Biochemist: The target is a YgiT-type zinc finger domain-containing protein.

Target sequence: MMPFTQCPVCSGELAEKQVEKLLRGGCHTAMICVPAEVCLHCGERLYSQDIVRRFEQIRTKLQRQEVSEFQPLGQSFRVAESGLTYDHA

Starting nanobody: QVQLVESGGGLVQAGGSLRLSCGASGTISGLHRMGWYRQASGKQRELVASITNRGTINYADSVKGRFTISRDNAKNTVYLQMNSLKPEDTAVYYCKARQIRGRLLDDYWGQGTQVTVSS

The two are predicted to dock like this:
Amino acid sequence: MMPFTQCPVCSGELAEKQVEKLLRGGCHTAMICVPAEVCLHCGERLYSQDIVRRFEQIRTKLQRQEVSEFQPLGQSFRVAESGLTYDHA
Amino acid sequence: QVQLVESGGGLVQAGGSLRLSCGASGTISGLHRMGWYRQASGKQRELVASITNRGTINYADSVKGRFTISRDNAKNTVYLQMNSLKPEDTAVYYCKARQIRGRLLDDYWGQGTQVTVSS
Repeated sequence: MMPFTQCPVCSGELAEKQVEKLLRGGCHTAMICVPAEVCLHCGERLYSQDIVRRFEQIRTKLQRQEVSEFQPLGQSFRVAESGLTYDHA
Repeated sequence: QVQLVESGGGLVQAGGSLRLSCGASGTISGLHRMGWYRQASGKQRELVASITNRGTINYADSVKGRFTISRDNAKNTVYLQMNSLKPEDTAVYYCKARQIRGRLLDDYWGQGTQVTVSS
């Protein structure tokens, strides 16, 4: 076992913070705020095993379109490409 | 595996003091953060204080100036000195230890010790 008391990537100081995490599944995206250890030097985020399991549960719900419990935040858009073909002579 | 044993809880009058101790044993190399959480009846568990092995400390606003956390890394023990106790501090107090394994955090909890503050 290779235990660490500081950031495993850069050896920087870790601080416990609430972070926003985006999770994608199927055609849905969800955002959740969770606690993490965040490296103050490189920004690496460490999560507990329970939080990782929660991420996987949410991804599974998103992939199955089981989102009735989630609060809508807004819309995502696909940018249309239809104008690009008129730039050729 | 990490095992945590709390001690020092009890019944105390408002304005009094208690000192909690938590000893860690087992596979205890690499304990990054240790601390205290509390849970009042019917409430969610909340952070009280935490301390890293390098000595960085965080307190809940409700206990700043009244509670002091300290840590003895040689004994793998964390202490919580609770002064000026109020009835609102009544709760089960849990020790927590956090170990870093690769890029994952392993959290371990004690069984808790009751603190009761009478008015």

All structures and binding outcomes here are computed, not measured. What happens in trial 1, with R103→G/L105→R in the nanobody's CDR3?

Structural biologist: Predicted affinity is much lower. Originally, R103 forms a salt bridge with target E44, while L105 rests against target E37, L46, Y47 and S48. The mutant has no reliable pose, but removing a charge pair and forcing a charge into leucine's snug site could both hurt.

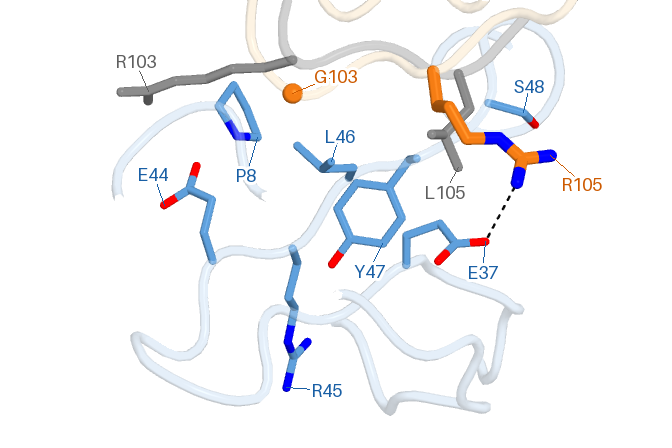
R103→G/L105→R near target E44 and L46, with old side chains gray, new ones orange and target residues blue. These views use one predicted model apiece and draw its polar contacts as dashes; the text goes by what most predictions agree on, which may be fewer bonds.

Biochemist: And trial 2, R98→S/I100→T, also in CDR3?

Structural biologist: It is far less likely to bind, by the model, which cannot place it confidently. Serine probably cannot replace R98's salt bridges to target E16 and E37, and threonine offers less hydrophobic surface where I100 meets target F4, T5 and L46.

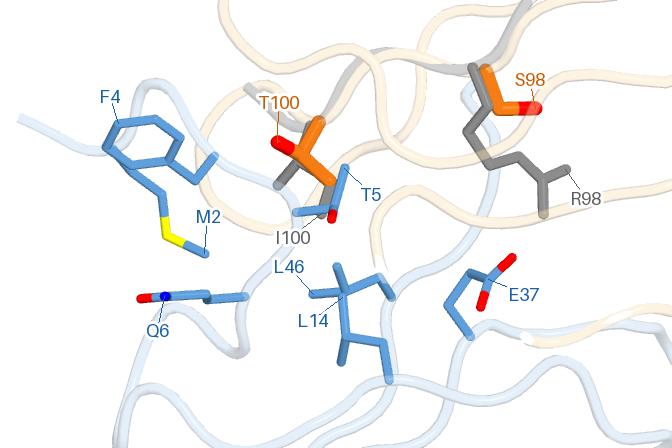
R98→S/I100→T beside target F4, E37 and L46.

Biochemist: What about L104→H/L105→I in trial 3?

Structural biologist: That is predicted to diminish binding sharply. Position 104 stays peripheral. I105 keeps leucine's packing partners but loses the backbone hydrogen bonds to target Y47 and Q49, perhaps because it branches closer to the main chain. Binder H32 also loses contact with target L14 and E37.

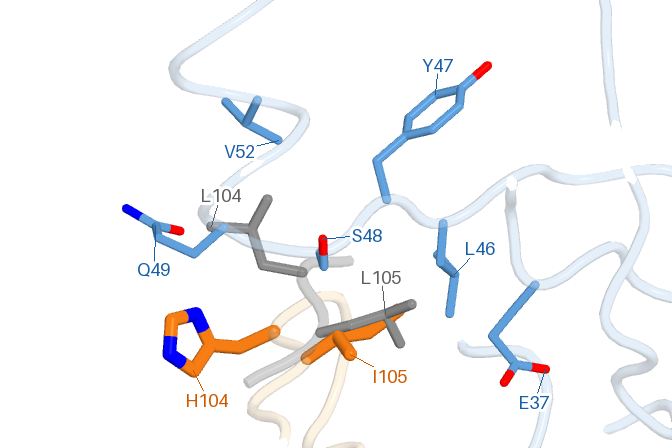
L104→H/L105→I with target Y47, S48 and Q49.

Biochemist: How does trial 4 fare, with R54→K/G102→P in CDR2 and CDR3?

Structural biologist: Predicted affinity is far lower, with no trustworthy pose. In the reference, still the starting design, R54 hydrogen-bonds to target Q6, and G102 grazes target F4 and P8. Proline may forbid a loop shape that glycine allows.

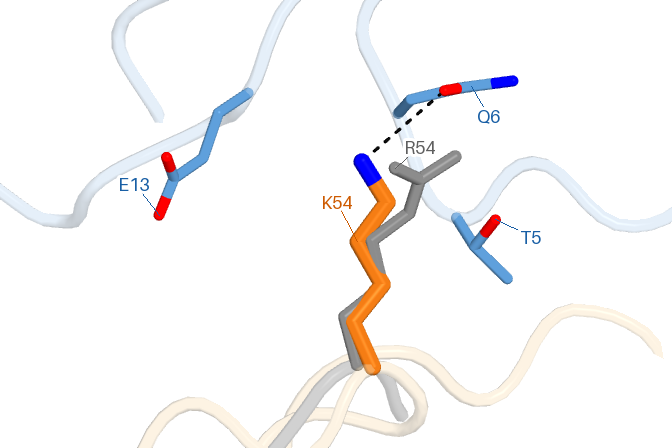
R54→K near target T5, Q6 and E13.

Biochemist: Trial 5 is H32→F/R54→K, in CDR1 and CDR2. What does it do?

Structural biologist: It is predicted to boost binding and becomes the reference. F32 gives up histidine's hydrogen bonds to target T5 and E37 and packs against T5, L14 and E37, which suggests that a nonpolar ring suits this patch. K54 keeps the bond to target Q6. Neither mutation is isolated, though proline now looks the likelier problem in trial 4.

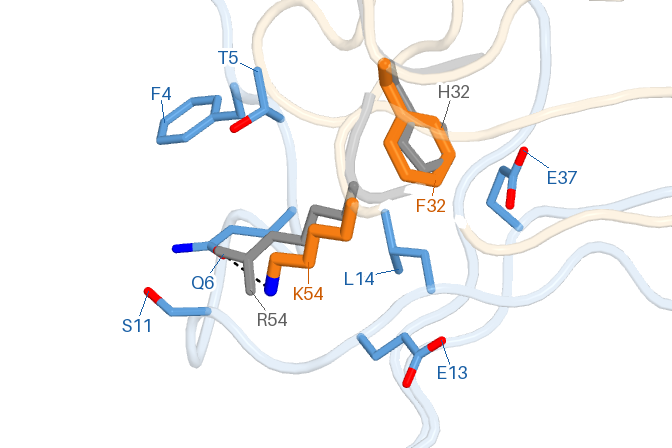
H32→F/R54→K among target T5, Q6, L14 and E37.

Biochemist: What comes of R98→W/L105→Y in trial 6?

Structural biologist: By the model, binding is much less likely. No dependable complex emerges, but tryptophan cannot form R98's salt bridges to target E16 and E37, and two bulky rings may crowd that area.

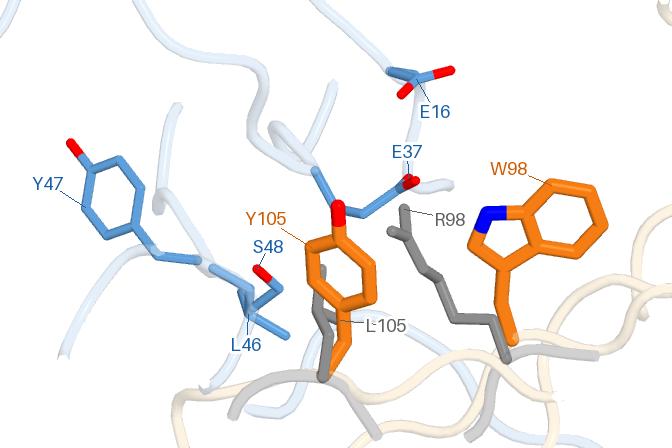
R98→W/L105→Y facing target E16, E37 and L46.

Biochemist: And R33→K/L105→S in trial 7?

Structural biologist: Predicted affinity is much lower, and the pose is uncertain. Lysine keeps the charge that R33, in CDR1, pairs with target E37, so I suspect the small, polar serine, which would sacrifice leucine's packing.

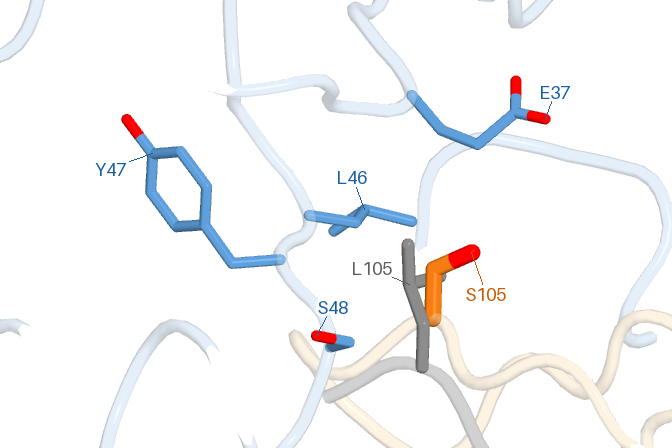
L105→S beside target E37, L46, Y47 and S48.

Biochemist: How about trial 8, F32→H/L105→W?

Structural biologist: The pair is predicted to diminish binding greatly. W105 keeps the backbone bonds and also reaches target P35 and I51. However, the restored H32 lacks phenylalanine's contacts with target L14 and E37, and binder I100 loses a backbone bond to target F4. Extra contacts at one position need not improve the whole interface.

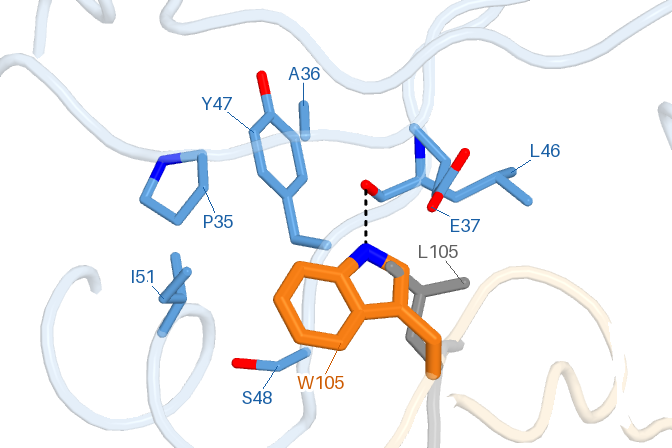
L105→W with target P35, L46 and I51.

Biochemist: What does G30→D/L105→P give in trial 9?

Structural biologist: A design far less likely to bind, by the model, with no settled pose. G30, in CDR1, only brushes target P3, F4 and T5. Proline has no amide hydrogen, so it would probably disrupt L105's backbone pairing with target Y47 and Q49.

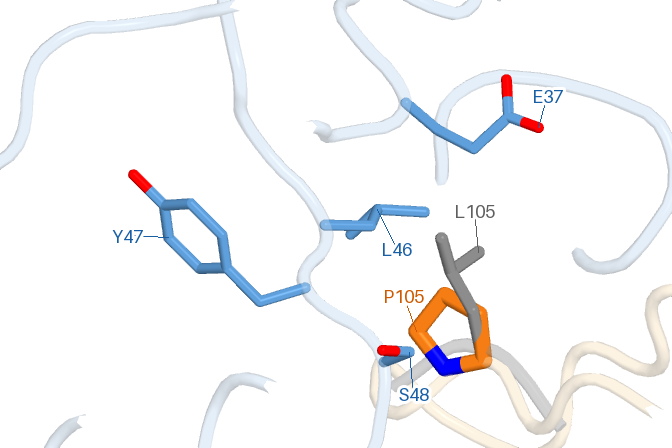
L105→P near target L46, Y47 and S48.

Biochemist: And trial 10, L105→A/D107→L?

Structural biologist: Predicted affinity is far lower. A105 retains backbone bonding but no longer packs against target Y47 and S48, while position 107 in CDR3 still just skims S48. Binder K54 and I100 lose hydrogen bonds, and a new salt bridge from binder K96 to target E16 apparently cannot compensate.

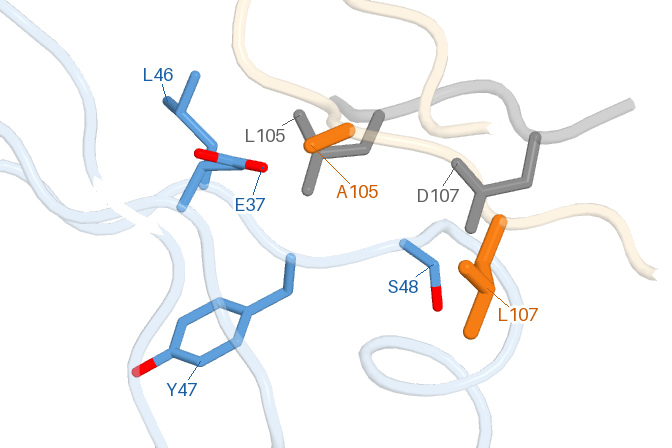
L105→A/D107→L alongside target L46, Y47 and S48.

Biochemist: Trial 11 brings R33→K/N53→I. What is the result?

Structural biologist: Predicted affinity is higher, so both mutations join the reference. K33 forms salt bridges with target E16 and E37, where arginine reached only E37. In CDR2, I53 packs against target T5, which asparagine hardly touched, plausibly using threonine's methyl group. Either change could supply the gain, and the result points further toward serine as the problem in trial 7.

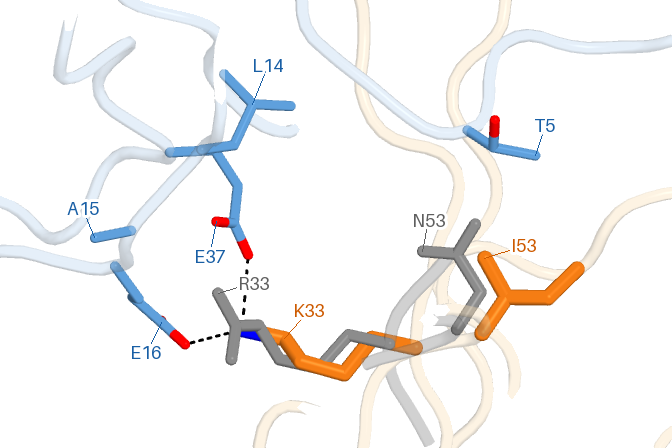
R33→K/N53→I with target T5, E16 and E37.

Biochemist: What about F32→T/G102→A in trial 12?

Structural biologist: It is predicted to diminish binding severely, leaving no credible pose. Threonine is probably too small to cover target T5, L14 and E37 as F32 does, and alanine may restrict the CDR3 loop.

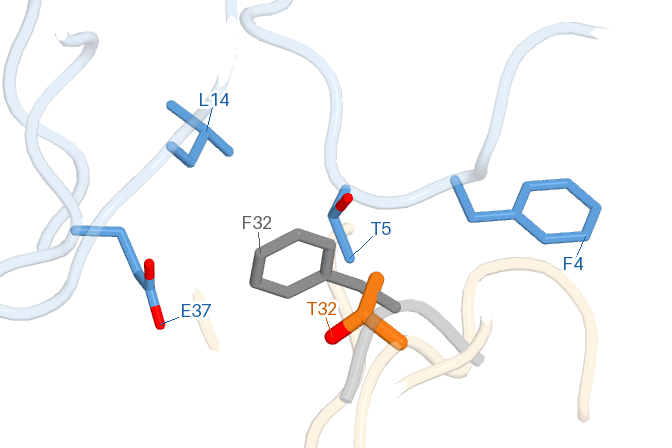
F32→T beside target T5, L14 and E37.

Biochemist: And G30→D/F32→R in trial 13?

Structural biologist: The model makes it much less likely to bind. D30 stays marginal. R32 gains a salt bridge to target E37 and hydrogen bonds to the target backbone, but binder K33 loses its own bridge to E37, and R98 its packing there. The new arginine may compete for a glutamate that already has partners.

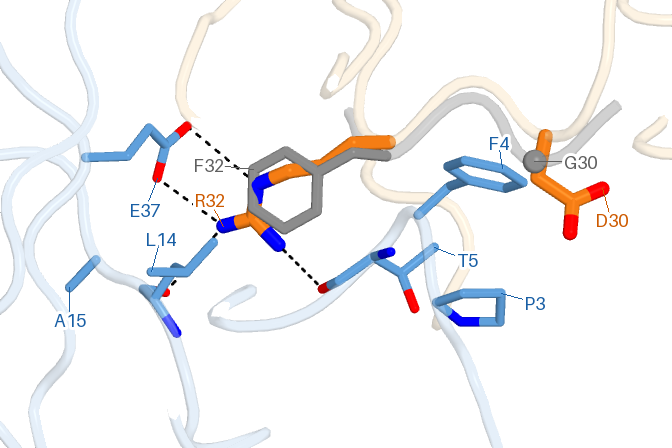
G30→D/F32→R near target F4, L14 and E37.

Biochemist: How does I53→K/R98→N do in trial 14?

Structural biologist: Its predicted affinity is much lower. Without a reliable pose I can only infer why: asparagine removes the charge facing target E16 and E37, while lysine puts a charge where I53 lay against target T5.

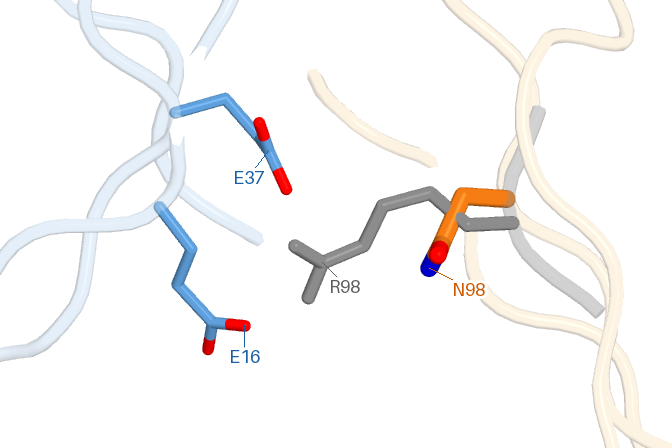
R98→N facing target E16 and E37.

Biochemist: What follows from I100→V/L104→D in trial 15?

Structural biologist: Binding is far less likely, by the model. V100 still packs against target F4 and L46, adding a backbone bond to F4, and D104 makes little contact, so the local changes explain little. Elsewhere, binder R98 loses its bridge to target E16 and L105 its backbone bond to target Q49, possibly because the loop shifts.

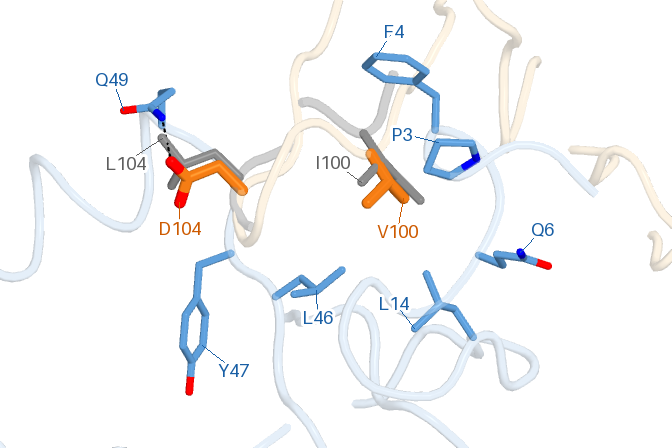
I100→V/L104→D with target F4, L46 and Y47.

Biochemist: And trial 16, Q99→G/I100→E?

Structural biologist: Predicted affinity is far lower, with no convincing placement. Q99 merely grazes target P3, but glycine could loosen CDR3, and glutamate would bring a charge to I100's hydrophobic partners, target F4 and L46.

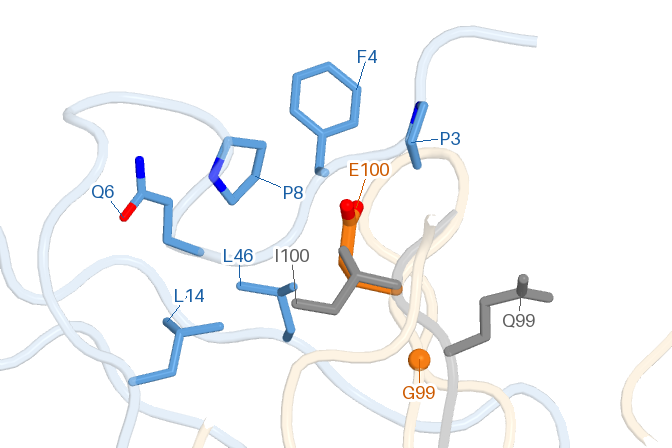
Q99→G/I100→E near target P3, F4 and L46.

Biochemist: What about F32→L/R103→F in trial 17?

Structural biologist: It is predicted to diminish binding, though less than the other setbacks. F103 trades the salt bridge with target E44 for packing against P8, V9 and L46, and L32 no longer reaches target L14. Binder K54 gains a bridge to target E13, but R98 loses its bridge to E16. The gains seem not to cover the losses.

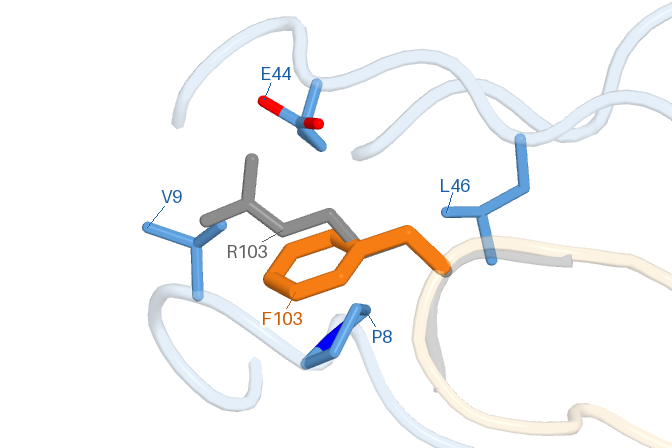
R103→F among target P8, V9, E44 and L46.

Biochemist: Which design is best overall?

Structural biologist: The reference from trial 11, carrying H32→F/R33→K/N53→I/R54→K. Its predicted affinity is higher than the starting nanobody's, and its interface is modelled with moderate confidence.

Final sequence: QVQLVESGGGLVQAGGSLRLSCGASGTISGLFKMGWYRQASGKQRELVASITIKGTINYADSVKGRFTISRDNAKNTVYLQMNSLKPEDTAVYYCKARQIRGRLLDDYWGQGTQVTVSS

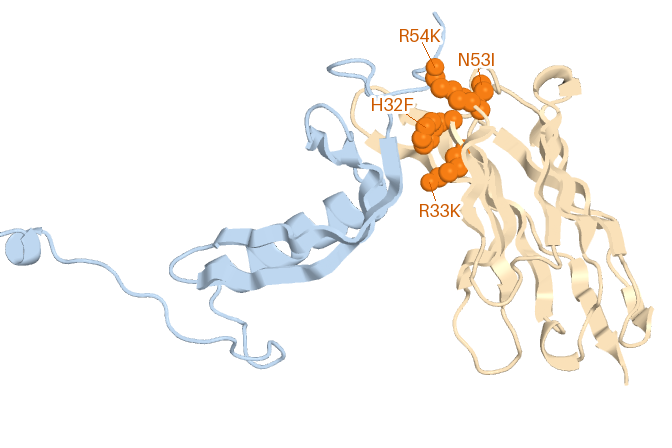
The final complex, with the target pale blue, the binder pale orange and side chains that differ from the start as orange spheres.

Biochemist: So what does this target want from a binder?

Structural biologist: The predictions favor positive side chains facing its glutamates: binder K33 and R98 at target E16 and E37, and R103 at E44. They also favor nonpolar packing, with binder F32 on target T5 and L14, I53 on T5, and I100 on F4 and L46. Binder K54 and D106 add hydrogen bonds to target Q6 and Q49. Leucine looks well suited to binder position 105, combining side-chain packing with backbone bonds to target Y47 and Q49.

Mutations always came in pairs, so individual preferences are inferences. Still, the predictions argue against replacing the binder's L105, R98 or I100, stiffening its loop at G102, or putting a small polar or charged residue in place of F32.